# Reading substitutions in a nanobody against short-chain enoyl-CoA hydratase

The target is short-chain enoyl-CoA hydratase, an enzyme that catalyzes the reversible hydration of enoyl-CoA thioesters. The binder is a nanobody, and residues are numbered sequentially along each chain.

Target sequence: MEYNNLIVEKNEGICVIKINRPKSLNALNEEVLCELEWIFDDIKNDSSVKVVILTGEGKAFVAGADIVLMSKMTAGEGATFSAHGNRVFRKIELLNKPVIAAINGFAFGGGCELSMACDLRIASTKAKFGQPEVGLGIIPGHGGTQRLPRIIGVTKAKELIYTGDIIGAEEALSLGLLNKVVEPENLMDEAKTLASRIIKNSMIAVAYGKEVINRGMQVDMDTALSMESNFCGMCFSTKDQKEGMFAFVEKRKAHFIGE

Starting nanobody: EVQLVESGGGLVQPGGSLRLSCAASGFTFNRFDAIGWVRRAPGKGEELVARIALIVGDTSYADSVKGRFTISADISKNTAYLQMNSLRVEDTAVYYCAKGYYFGSDYVGGFDYWGQGTLVTVSS

The site on the target consists largely of loops, including R21 to A27 and K59 to D66, the latter leading into the helical residues I67 and V68. The strand residues F106 and F108 provide nonpolar surface, as do P132, L136 and I166.

Each mutant is made from the best design so far, called the parent, and compared with it. All structures and effects on binding are computed, and none has been tested experimentally.

## 1. G104->L

The affinity of the G104->L mutant is estimated to be lower than the parent's. G104, in CDR3, only grazes target K23 and S24. With leucine there, the nanobody cannot be placed reliably on the target, so no new contacts are available to explain the loss. Glycine stays.

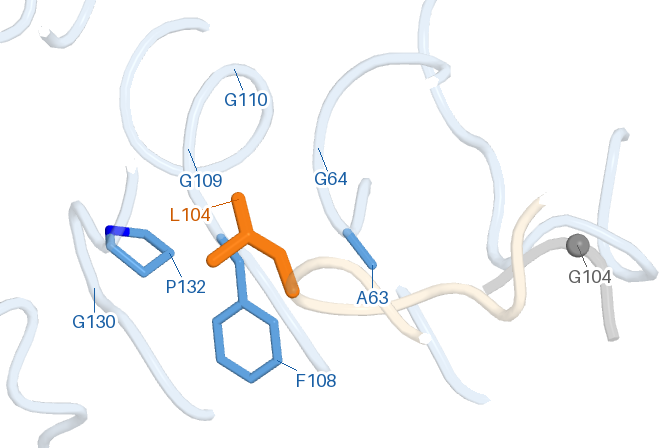
G104->L overlaid on the parent's pose near target A63, F108 and P132, with the old residue gray, the new one orange and the target's residues blue. Only one of the repeated predictions is pictured each time, with dashes for its possible hydrogen bonds; a bond that most other predictions lack is treated as absent in the text.

## 2. D58->Y

In silico, affinity declines with D58->Y. In CDR2, D58 forms a salt bridge with target K59 and rests against target F106. The mutant's binding geometry is uncertain, but tyrosine lacks the charge needed for that bridge, which is a plausible cause. The parent is kept.

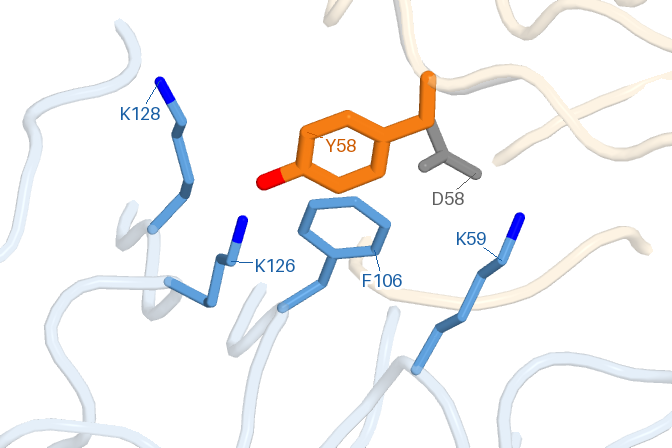
D58->Y overlaid on the parent's pose, with target K59, F106, K126 and K128.

## 3. F103->Q

For F103->Q, the predicted verdict is a greatly improved binder. F103 in CDR3 lies against target S24, L25, A27 and A65 to I67 without hydrogen bonding to them. Glutamine keeps the packing against target I67 and makes hydrogen bonds to the target backbone at A63, A65 and I67.

Loops often expose peptide groups that a phenyl ring cannot satisfy, whereas an amide can both donate and accept hydrogen bonds. That polar match appears to outweigh the lost packing. Q103 is carried forward.

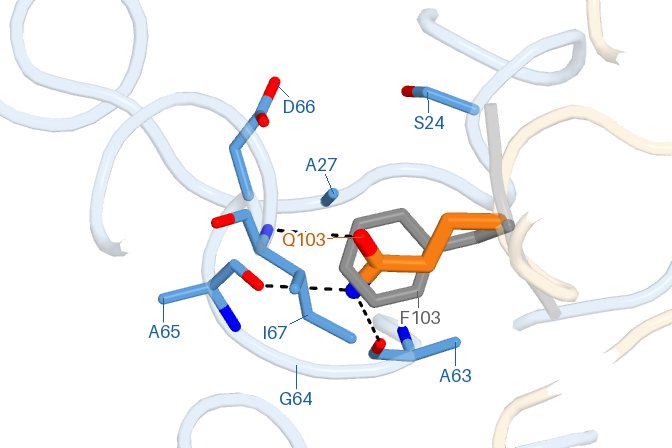
F103->Q with target S24, A27 and A63 to I67.

## 4. V56->P

With V56->P introduced, computed affinity falls sharply. V56 in CDR2 makes hydrophobic contact with target F106 and I166, while the proline mutant has no dependable bound model. Proline restricts the backbone and removes its amide hydrogen, so it may distort this loop. Valine is retained.

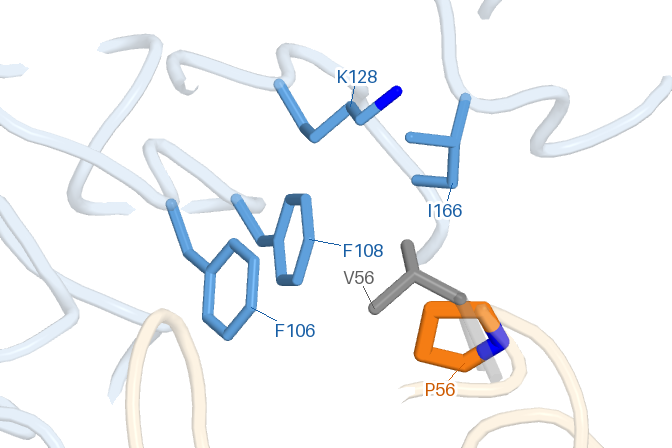
V56->P overlaid on the parent's pose, with target F106, F108, K128 and I166.

## 5. Y107->F

Y107->F is predicted to leave the nanobody about as good a binder as its parent. Either ring at this CDR3 position leans on target K23, suggesting that the hydroxyl contributes little. With no clear gain, the parent keeps tyrosine.

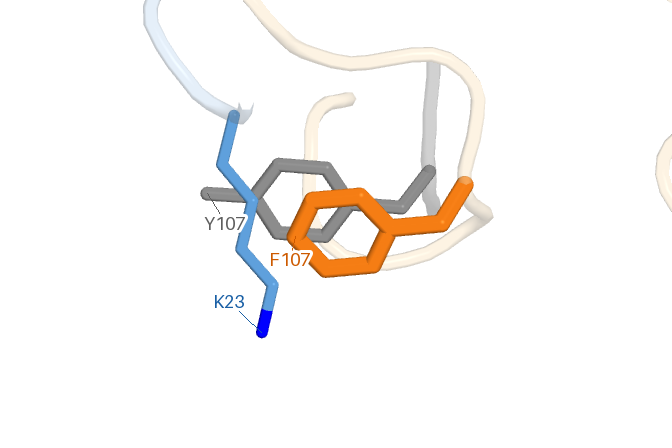
Y107->F beside target K23.

## 6. F32->L

The F32->L mutant has a lower estimated affinity than the parent. F32 in CDR1 covers target P132, G135 and L136, and leucine touches the same residues, so the contacts alone do not explain the difference. A broad, flat ring may fit this surface more closely than a branched chain. F32 stays.

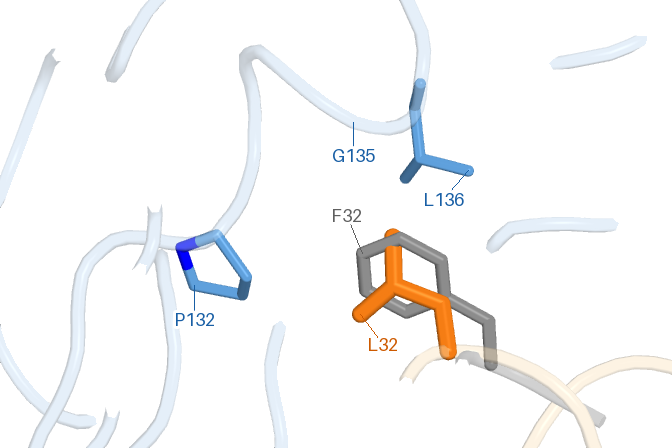
F32->L with target P132, G135 and L136.

## 7. Y102->I

Modeled affinity declines relative to the parent with Y102->I. In CDR3, Y102 sits against target L25, A63 and I67 and hydrogen bonds to the backbone of A63. Isoleucine retains only the L25 contact, probably because it is shorter and has no polar tip. The substitution is dropped.

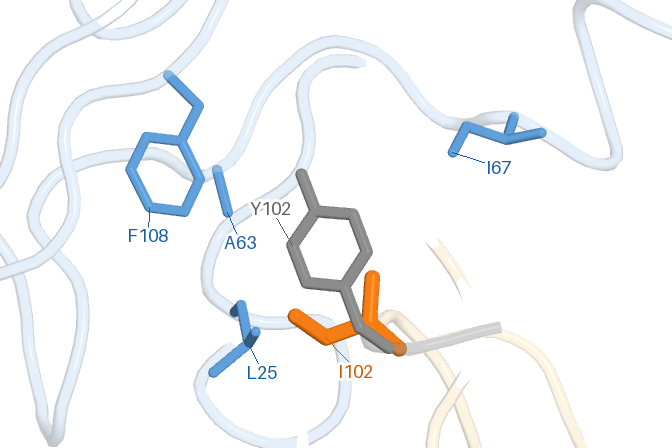
Y102->I with target L25, A63, I67 and F108.

## 8. G104->Y

The computed verdict on G104->Y is an improved binder. Where glycine merely brushes target K23, tyrosine hydrogen bonds to target R21 and D66 and packs against S24, D66 and V68.

Leucine fares worse than glycine at this position, so bulk alone is an unlikely explanation. The gain probably comes from a ring that covers surface while carrying a hydroxyl to polar partners. Y104 joins Q103 in the parent.

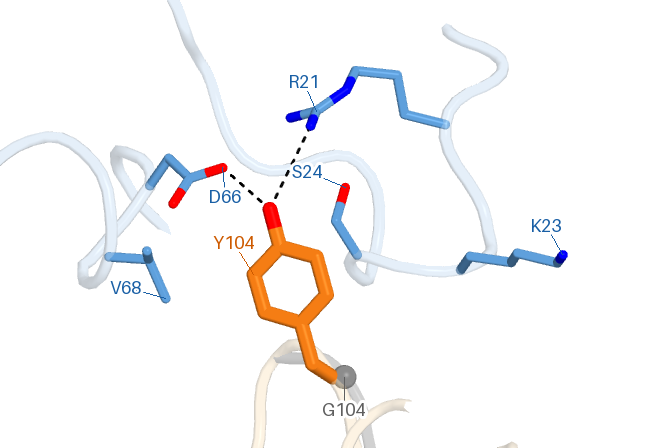
G104->Y with target R21, K23, S24, D66 and V68.

## 9. Q103->Y

With Q103->Y in place, predicted affinity drops steeply. Tyrosine preserves the main-chain hydrogen bond that Q103 makes with target L25 in this parent, packs more widely, and bonds to the target backbone at I67 and V68. However, the bonds to target A63 and A65 disappear, as does the one between binder Y104 and target R21.

Being able to form hydrogen bonds is apparently not enough, and their placement seems to matter. Glutamine is kept.

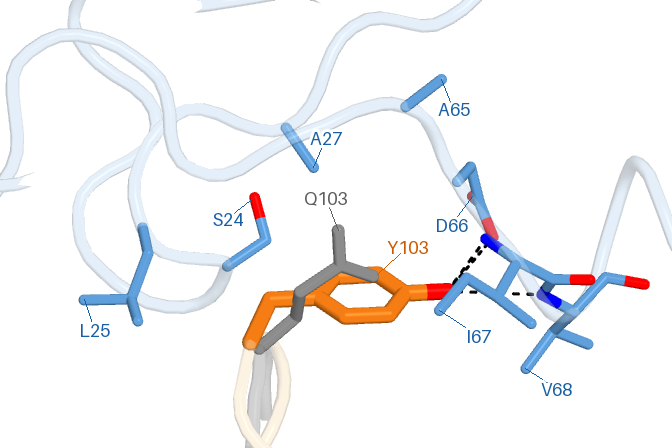
Q103->Y with target S24, L25, A27 and A65 to V68.

## 10. Y101->P

Y101->P is expected to make the nanobody a stronger binder. Y101 in CDR3 touches target I67 and V68. Proline keeps only the V68 contact, but neighboring binder Y102 gains contact with I67, which it lacks in the current parent's model.

Proline may hold the loop in a shape that suits its neighbors, which would let a residue help while touching less of the target itself. P101 is carried forward.

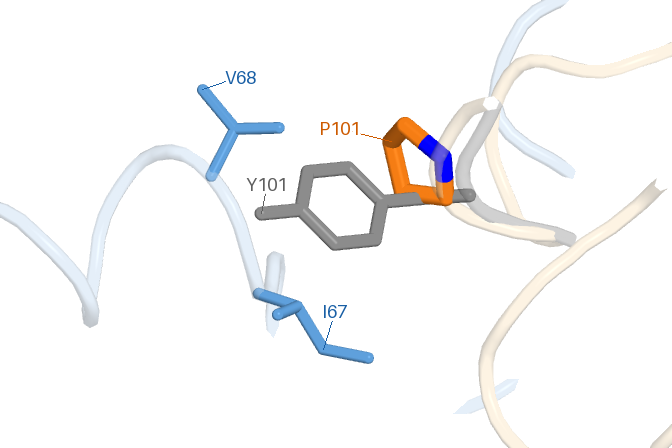
Y101->P beside target I67 and V68.

## 11. F32->P

The affinity of the F32->P mutant is estimated to be far below the parent's. F32 now contacts target I67 as well as P132, G135 and L136, whereas the mutant yields no trustworthy pose. Together with the leucine result, this suggests a need for the aromatic ring, and proline may also bend CDR1 unfavorably. The parent stands.

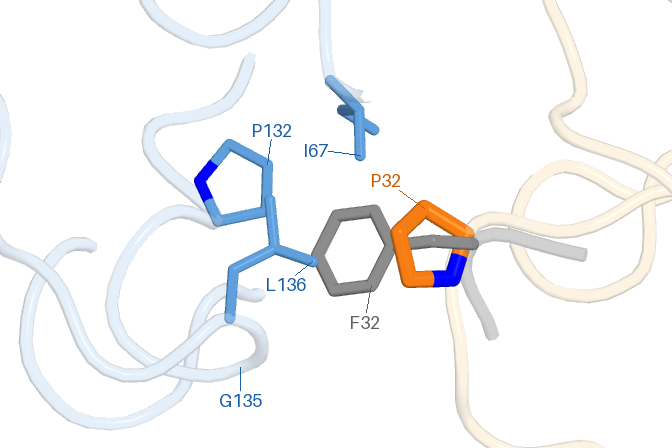
F32->P overlaid on the parent's pose, with target I67, P132, G135 and L136.

## 12. Q103->F

In silico, Q103->F, a return to the starting residue, causes a large decline in affinity. The main-chain bond to target L25 survives and the ring packs broadly, but the hydrogen bonds to target A63, A65 and I67 are gone. Binder Y102 also loses contact with target L25 and I67, and binder Y104 loses its bond to target R21.

Glutamine thus seems both to anchor the loop and to position the adjacent side chains. It remains in the parent.

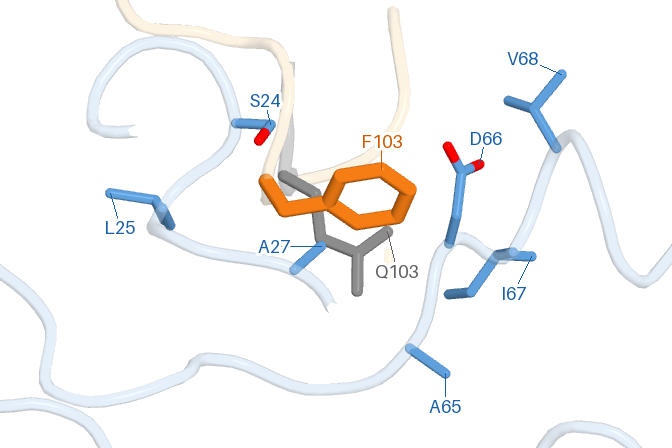
Q103->F with target S24, L25, A27 and A65 to V68.

## 13. Y102->I

For Y102->I, now alongside P101 and Y104, the predicted verdict is a severely impaired binder. Isoleucine again touches only target L25, giving up the packing against A63, I67 and F108 and the backbone bond to A63. Binder Q103 loses its bond to target L25, and binder Y104 loses its contacts with target R21 and S24. A hydrogen bond gained between the backbone of binder T59 and target K59 does not compensate.

The penalty is larger than in mutant 7, perhaps because more of the loop's interactions now depend on Y102. Tyrosine stays.

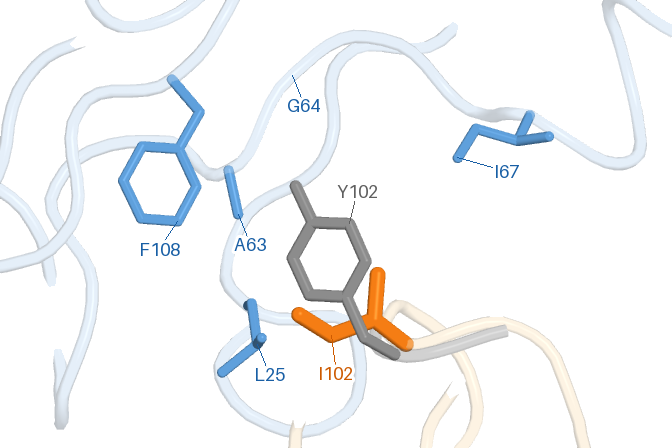
Y102->I with target L25, A63, G64, I67 and F108.

## 14. D58->L

With D58->L introduced, modeled affinity falls. Leucine still rests against target F106 but cannot form the salt bridge with target K59. Both uncharged replacements fare worse than aspartate, which points to charge as the useful feature. D58 is retained.

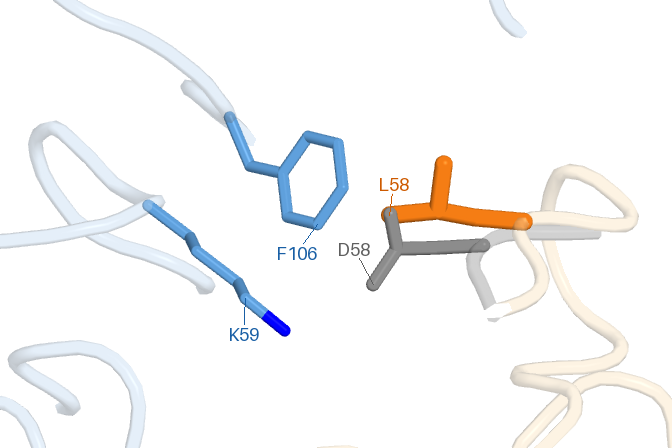
D58->L with target K59 and F106.

## The resulting design

The best design of the series carries Y101->P, F103->Q and G104->Y, all in CDR3. It is predicted to bind far better than the starting nanobody, and its interface is modeled with confidence.

Final nanobody: EVQLVESGGGLVQPGGSLRLSCAASGFTFNRFDAIGWVRRAPGKGEELVARIALIVGDTSYADSVKGRFTISADISKNTAYLQMNSLRVEDTAVYYCAKGPYQYSDYVGGFDYWGQGTLVTVSS

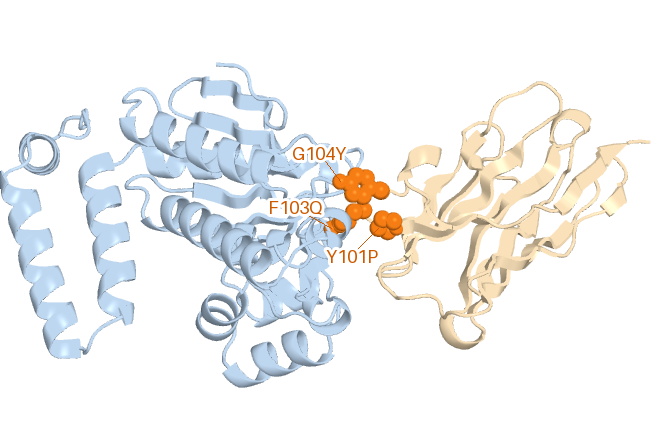
The whole final complex, with the target pale blue, the nanobody pale orange and the side chains that differ from the start as orange spheres.

## What this target wants from a binder

The predictions favor a CDR3 that combines packing with well-placed hydrogen bonds. Its center is glutamine at 103, whose amide meets the target backbone at A63, A65 and I67. Tyrosine is preferred on either side, reaching target A63 and F108 from position 102 and target R21 and D66 from position 104. Proline suits 101, while tyrosine and phenylalanine serve about equally at 107.

Outside CDR3, the models favor phenylalanine at 32 over target P132, G135 and L136, valine at 56 against target F106, F108 and I166, and a negatively charged aspartate at 58 opposite target K59.

The choices predicted to weaken binding are aromatic rings at 103, branched aliphatic residues at 32, 102 or 104, uncharged residues at 58, and proline at 32 or 56. Overall, the predictions favor nonpolar side chains over the target's nonpolar patches and polar groups of the right reach where it exposes backbone or charge.